# Reading an antibody interface on a Microvirga guangxiensis endonuclease

E41 is the residue to find first on this target. It is an acid on a helix, close to the basic residues R38 and R40, and two arginines of the antibody's light chain reach for it. The target is a restriction endonuclease from Microvirga guangxiensis, a member of the enzyme family that cuts DNA, and the sequence shown may be only one domain of it. Around E41 the site offers a greasy strip (I34, L37, A64, I65) and a mixed stretch running through R67, V68, H69 and E70.

Target: MIVHSPTQRDRGAIVQVKHRSSGKLGRVSEREVIDVLRARERYPIKNPFMVLVTTGSVEPSGHAIARVHEITVVDYSTLGRVGDVIRSELYEGMNA

The binder is an antibody Fv, a VH domain paired with a VL domain. Residues are numbered sequentially along each chain. In the starting design, VH lies mostly over R67 to E70 and R40, while VL covers E30, I34, E41 and the A64/I65 patch.

Starting design: VH: EVKLLESGPGLVQPSQTLSLTCTVSGFSLDDYGVSWVRQPPGKGLEWIAAIYTNGDTSYNSALKSRLSINRDTSKSQVFLKMNSLQTEDTAIYFCTRTRPNNGLDYWGPGTMVTVSS VL: DIQMTQSPPSLSASLGDKVTITCQASQDTYGFVAWYQQKPGKAPRQLIRYTSRLALGTPSRFSGSGSGRDFSFSISNVASEDIASYYCLQSLLLLTFGAGTKLEIK

Backbone model:
């Protein structure tokens, strides 16, 4: 899913959603983190920020990859804040 | 036009601390990370450190205890420090632009650092 | 850490030949492999990113392929300006270069 900045044409978010019916016990592997990077290759956003949203928990190897590729992870414990995370990232790219 | 330019002391003595500066133009450090890569004479390339757009850092695991990377985004500068220099640290040091999915897409010309008594 | 085993360490080719260089990663890189050319006395130049995507300005006679742990880089119709060292890079987790391949023209 792509969310564009309301004020900057080449600024936006790539948001991948991974549902796990087991909630916090549902595991999200490094492969699902890779899907976010692959989505970046498909979409014509010049300088996106990337977000992985899940109802489950991302495995340690997935967190390691997300960190070095600057992917923001929203998991089961922070899911209620996904809208705030996306708005913050879109507006952080704008100078005051 | 994207440019990166390294500057440093050239000649340093063993056990001293190396300080290198990468000055960038044509992009913002808020939008792209920067890495340092070195190349000993006649040898291959070795990535040594990166600083990302959020200020987070990563280091080559073999060198991590001796390295520090920092930046001043308002001056478009990235700084590398390496402690406890040895003759084996003699190399050309490059700074290069880092971006997710892209690897290292733009490079400075490099600066030679010679570690010798 | 992900290791990159690049081979061969050197190649000798004639003008017009096709040459192939390989890299094997110690674990799956999910295609996050790039290839660099370094001419003597110069900084490296990215030729290929993400396994097979040509960087801006890369001639079409350069190509890349691979998946999983195994990656290849080829130059078709080798020209004298291709005298250089070539490096693979994995960029999945941190950054690791292969040891390099020196290409000479005989």

Every structure and every verdict on binding below is computed; nothing was measured in a laboratory. Each mutant is compared with the template, the best design so far, and replaces it only if computed binding goes up.

1. The first mutant carries VH R99E + VH N101F, both in CDR-H3. R99 sits close to the target's R40, like charge near like charge, and its side chain hydrogen-bonds the backbone of K46. N101 hydrogen-bonds E41 and the backbone of L37, and packs against L37, R40 and E41. Computed binding drops sharply, and the template stays. The model gives no trustworthy placement, so new contacts can't be read. One likely factor is that phenylalanine cannot replace asparagine's hydrogen bonds.

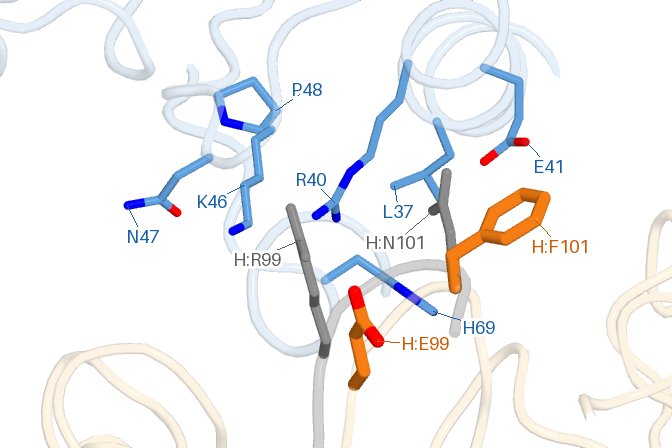
VH R99E and N101F near target residues L37, R40, E41 and K46, with the old side chains in gray, the new ones in orange and the target in blue. Throughout, dashed lines are the polar contacts of just the one model drawn; only those that persist from model to model count as bonds in the text.

2. Next come VL Y30R + VL Y50E. Y30, in CDR-L1, hydrogen-bonds E30 of the target and packs on E30 and I34; Y50, in CDR-L2, packs on E41. This mutant also falls far below the template, which is kept. Again no reliable pose emerges. Glutamate at 50 would put an acid beside the acidic E41, a plausible source of repulsion, though the two edits can't be separated.

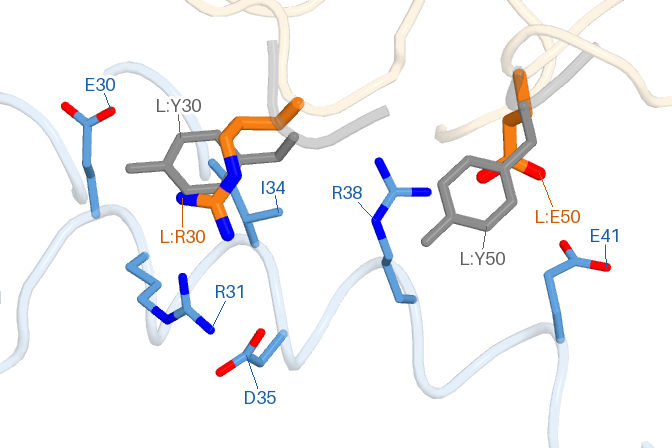
VL Y30R and Y50E with target residues E30, R31, I34 and E41.

3. VH Y52K + VH N101L pairs a CDR-H2 edit with a second look at N101. Y52 packs on V68 and E70; N101 has the contacts described above. Computed binding goes down, and the template is unchanged. K52 still packs on V68 and E70, and L101 still packs on L37, R40 and E41, but the hydrogen bonds of N101 are gone. So are the contacts that VH D56, T57 and S58 make with R67. Leucine's lack of polar groups probably contributes.

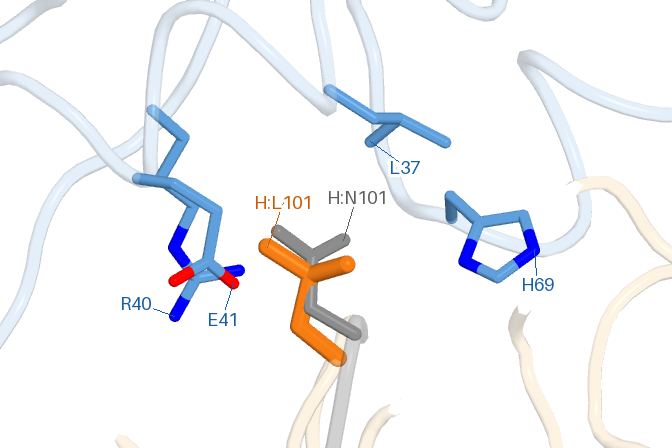
VH N101L beside target residues L37, R40, E41 and H69.

4. VH D56E + VL Y50W follows. D56 forms a salt bridge with R67, and Y50 packs on E41. Down again for computed binding, so the template stands. E56 keeps the salt bridge, and W50 spreads over R38 as well as E41. VH D31 even gains a salt bridge with R11, and VL F32 reaches H69. Against that, S58 loses its hydrogen bond to R67, and N101 loses its contacts with E41. Tryptophan's extra bulk may disturb its surroundings, but the contacts don't settle it.

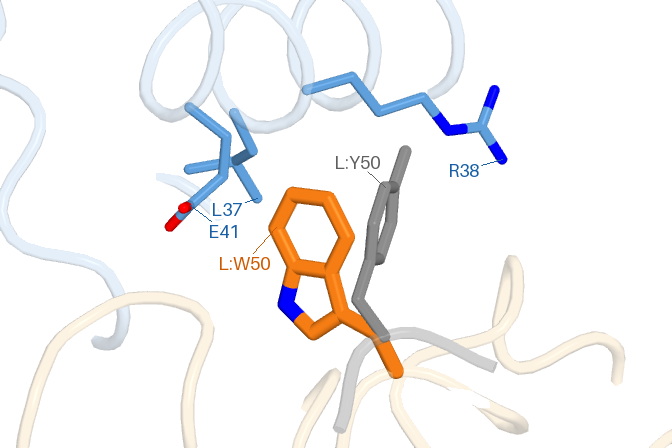
VL Y50W with target residues L37, R38 and E41.

5. Here the edits are VH Y52L + VH S58E, both in CDR-H2. Y52 packs on V68 and E70, and S58 hydrogen-bonds R67. Computed binding stays about level, which is not enough to replace the template. L52 keeps the packing, and E58 forms a salt bridge with R67. Elsewhere, VH N54 and R99 gain hydrogen bonds to E70 and N47, while N101 loses its contacts with L37. A charged partner suits R67, but that gain may be offset by the loss at L37.

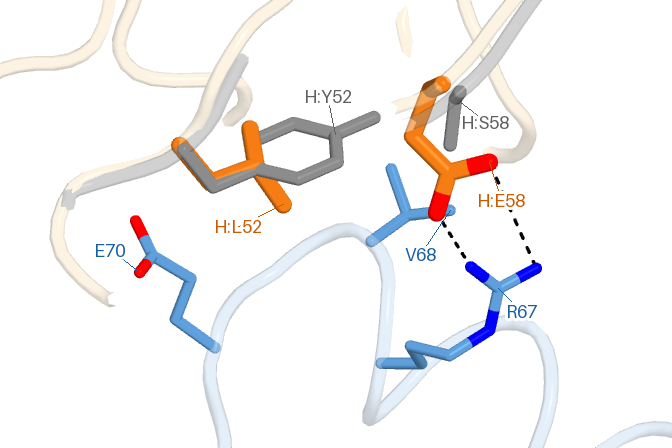
VH Y52L and S58E near target residues R67, V68 and E70.

6. VH D30T + VH R99Q comes next. D30, in CDR-H1, has no steady contact with the target; R99 sits near R40 and hydrogen-bonds the backbone of K46. Computed binding goes up, and both edits enter the template. T30 still touches nothing steadily, while Q99 packs on R40. Removing a positive charge from the neighborhood of R40 is the likeliest reason, though D30T came along with it.

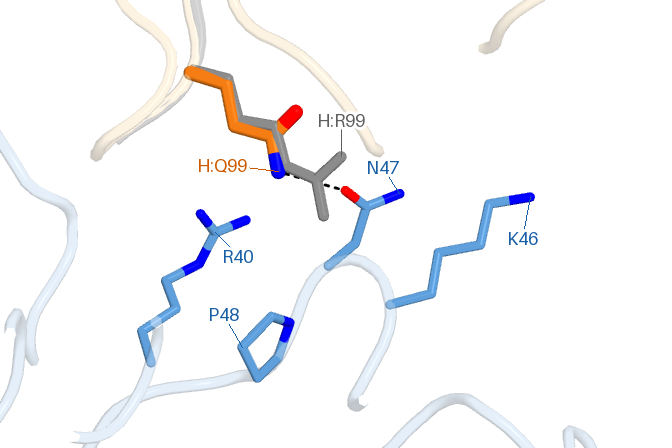
VH R99Q with target residues R40, K46, N47 and P48.

7. VH Y52L + VL Y30R combines two edits already seen with other partners. Y52 packs on V68 and E70; Y30 hydrogen-bonds E30 and packs on E30, R31 and I34. Computed binding collapses, and the template is kept. No dependable pose is available. Since Y52L held level in trial 5, Y30R is the stronger suspect, perhaps because it sets a positive charge near R31.

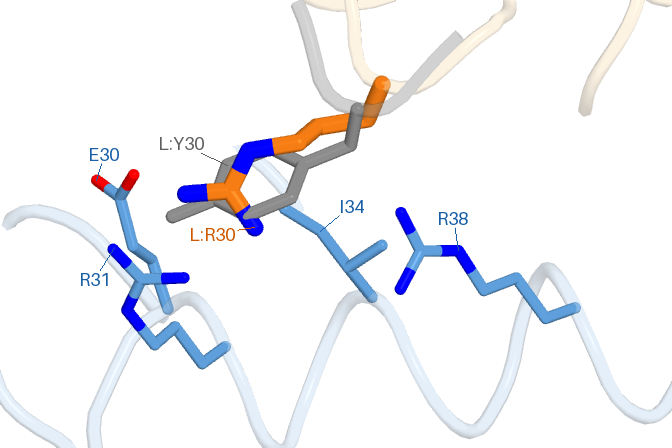
VL Y30R with target residues E30, R31, I34 and R38.

8. Now VL Y30F + VL Y50T. Y30 has the same contacts as in trial 7, and Y50 packs on E41. The result is another steep fall in computed binding, and no change of template. F30 keeps all of the packing but not the hydrogen bond to E30, and T50 has no steady contact at all. Several VH contacts also shift, including the loss of S58's bond to R67. The missing tyrosine hydroxyl at 30 and the smaller side chain at 50 could each matter.

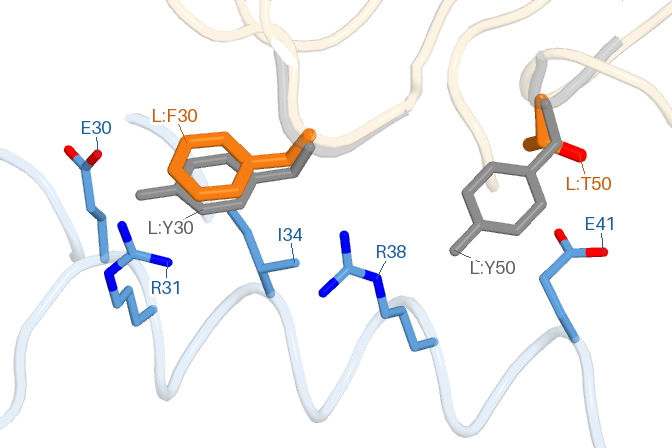
VL Y30F and Y50T near target residues E30, R31, I34 and E41.

9. VH S58D + VL G31E introduces an acid in each chain. S58 hydrogen-bonds R67, while G31, in CDR-L1, has no steady contact. Computed binding goes up, and both edits join the template. D58 forms a salt bridge with R67, and E31 forms one with R38; the backbone hydrogen bond from VH T57 to R67 is lost. Opposite charges meeting two target arginines plausibly explain the gain, without showing which edit gives more.

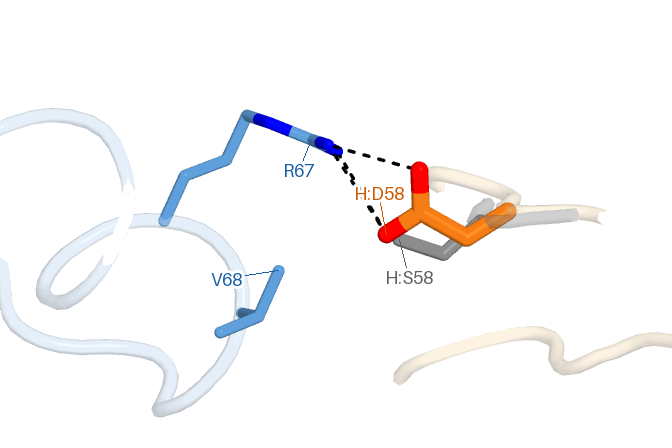
VH S58D with target residues R67 and V68.

10. VH D58W + VH Q99E changes two positions edited earlier. D58 holds its salt bridge with R67, and Q99 hydrogen-bonds N47. Computed binding is about even with the template, which therefore remains. W58 packs on R67 and V68, and E99 forms a salt bridge with R40. N101 no longer packs on L37, and VH P100 loses its backbone hydrogen bond to R40. An aromatic ring can stack its bulk against an arginine, so packing may partly stand in for the lost charge pair.

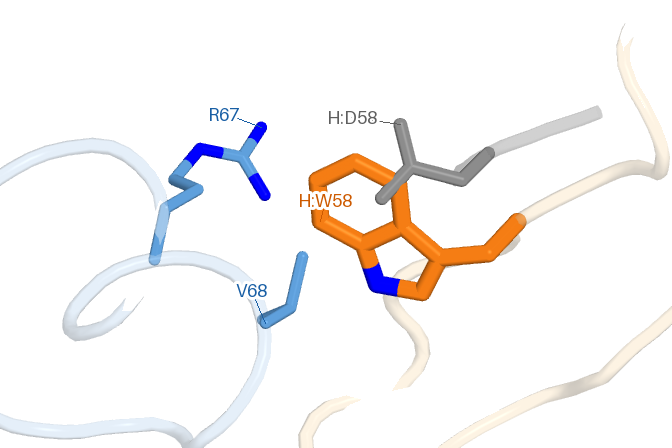
VH D58W with target residues R67 and V68.

11. VL Y50P + VL L93F is the next mutant. Y50 packs on E41; L93, in CDR-L3, packs on A64 and I65. Computed binding goes down, leaving the template as it was. P50 makes no steady contact, and F93 packs on A64 but no longer on I65. Proline is too small to replace tyrosine's reach toward E41, which may be part of the loss.

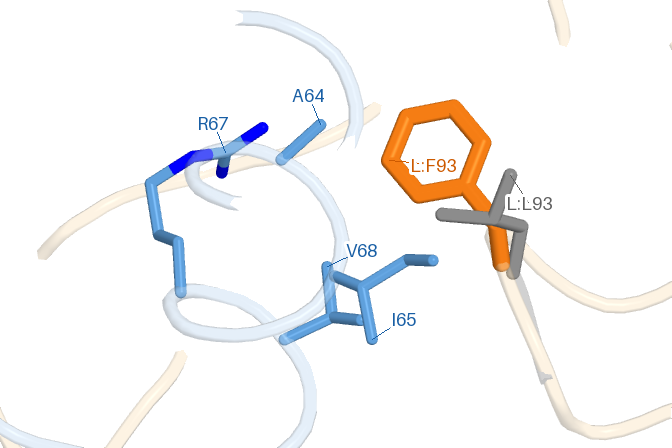
VL L93F near target residues A64, I65, R67 and V68.

12. VL F32Y + VL S91G makes two small changes. F32, in CDR-L1, packs on I34 and L37, and S91, in CDR-L3, hydrogen-bonds H69 through its backbone. Computed binding falls steeply, and the template holds. G91 keeps that backbone bond. Y32 packs on L37 and H69 but leaves I34, and VH N101 loses its contacts with L37. A hydroxyl may be unwelcome against the greasy I34 and L37, though S91G could share the blame.

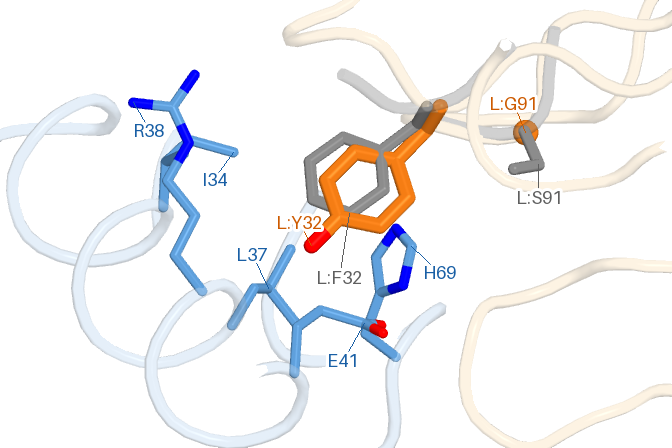
VL F32Y and S91G with target residues I34, L37 and H69.

13. VL D28Y + VL L92F touches both ends of the VL site. D28 makes only marginal contact with R31. L92 packs on I65 and hydrogen-bonds H69 through its backbone. Computed binding drops by a wide margin, so the template stays. The whole antibody is modelled in a different position: F92 now packs on I34, L37, R38 and E41, and Y28 only grazes E41. Phenylalanine may be too large for leucine's place, but the contacts alone can't prove it.

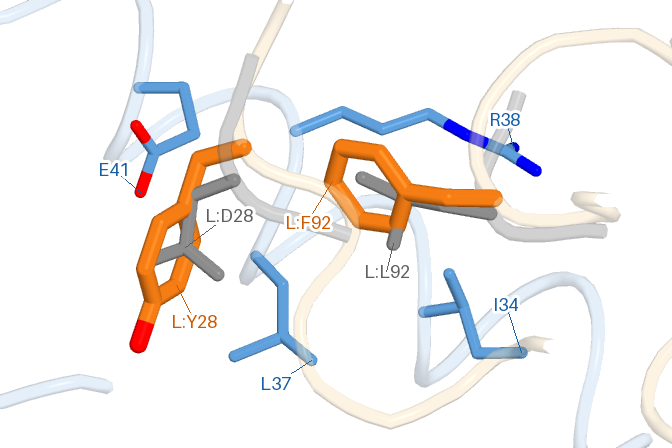
VL L92F and D28Y near target residues I34, L37, R38 and E41, with the old binder laid onto the new pose.

14. VH Y52S + VH Q99L trims one side chain and makes another greasy. Y52 packs on V68 and E70; Q99 hydrogen-bonds N47. Computed binding is essentially unchanged, and the template is retained. S52 keeps E70 but loses V68, L99 packs on R40 and N47, and VH T30 picks up A96. The new packing may balance what the smaller serine gives up.

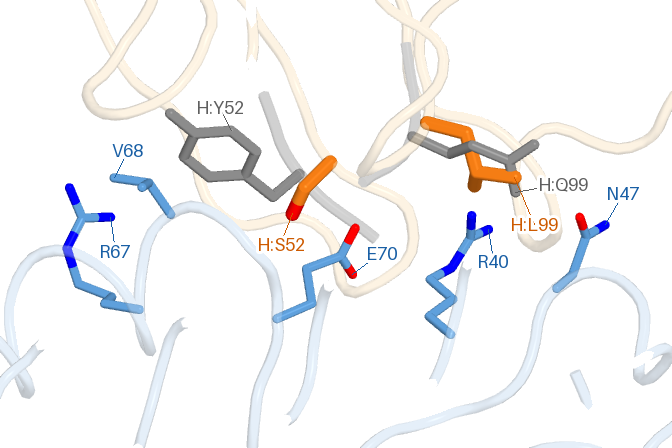
VH Q99L and Y52S with target residues R40, N47, V68 and E70.

15. The last mutant is VL Y30F + VL S91E. Y30 hydrogen-bonds E30 and packs on E30 and I34; S91 offers its backbone to H69. Computed binding plunges, and the template survives. No pose can be trusted here. As in trial 8, phenylalanine cannot make tyrosine's hydrogen bond to E30, but the larger, charged E91 may also be at fault.

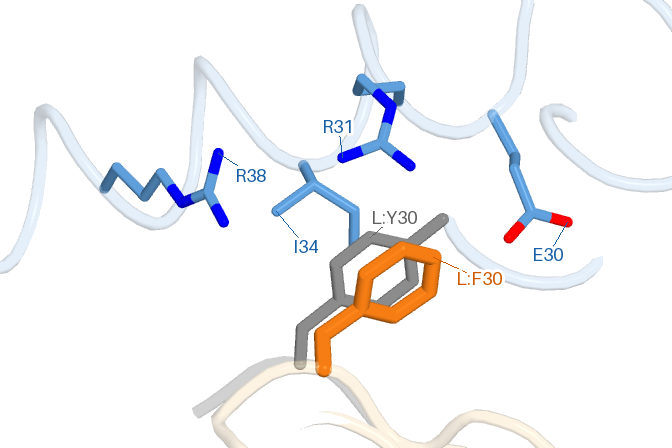
VL Y30F with target residues E30, R31, I34 and R38, the mutant laid onto the earlier design's pose.

The overall best is therefore the template from trial 9, which carries VH D30T, R99Q and S58D with VL G31E. Its computed binding is far better than the starting design's, and its modelled interface earns moderate confidence.

Final design: VH: EVKLLESGPGLVQPSQTLSLTCTVSGFSLTDYGVSWVRQPPGKGLEWIAAIYTNGDTDYNSALKSRLSINRDTSKSQVFLKMNSLQTEDTAIYFCTRTQPNNGLDYWGPGTMVTVSS VL: DIQMTQSPPSLSASLGDKVTITCQASQDTYEFVAWYQQKPGKAPRQLIRYTSRLALGTPSRFSGSGSGRDFSFSISNVASEDIASYYCLQSLLLLTFGAGTKLEIK

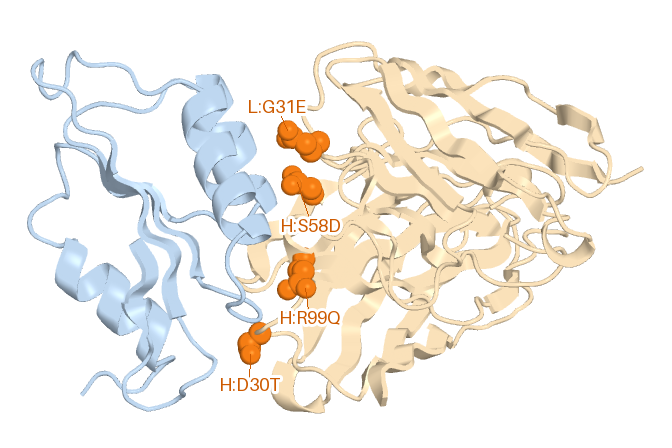
The whole final complex, target in pale blue and binder in pale orange, with the side chains that differ from the start as orange spheres.

What does this target want from a binder? The predictions favor meeting its arginines with acids or neutral groups. VH 58 faces R67, where aspartate is in the best design, while glutamate and tryptophan held level in other pairings. VL 31 can reach R38 with glutamate, tested only alongside S58D. At VH 99, near R40, glutamine is the choice carried forward; leucine held level, and glutamate did so once but fell sharply beside N101F.

E41 calls for the opposite charge. VL R49 and R53 form salt bridges with it in the final model, though neither was varied. VL Y50 also packs there, and every replacement tried (glutamate, tryptophan, threonine, proline) came with lower computed binding, always beside another edit.

VL Y30 looks least replaceable: arginine and phenylalanine each failed badly twice, again in pairs. The predictions also favor a polar asparagine at VH 101, and keeping VL F32, L92 and L93 against the greasy patches, with less certainty because each was changed only once. VH Y52 seems more forgiving, since leucine and serine each held level in one pairing. The things to avoid are added positive charge near the arginines, an acid beside E41, and the loss of side chains that both pack and hydrogen-bond.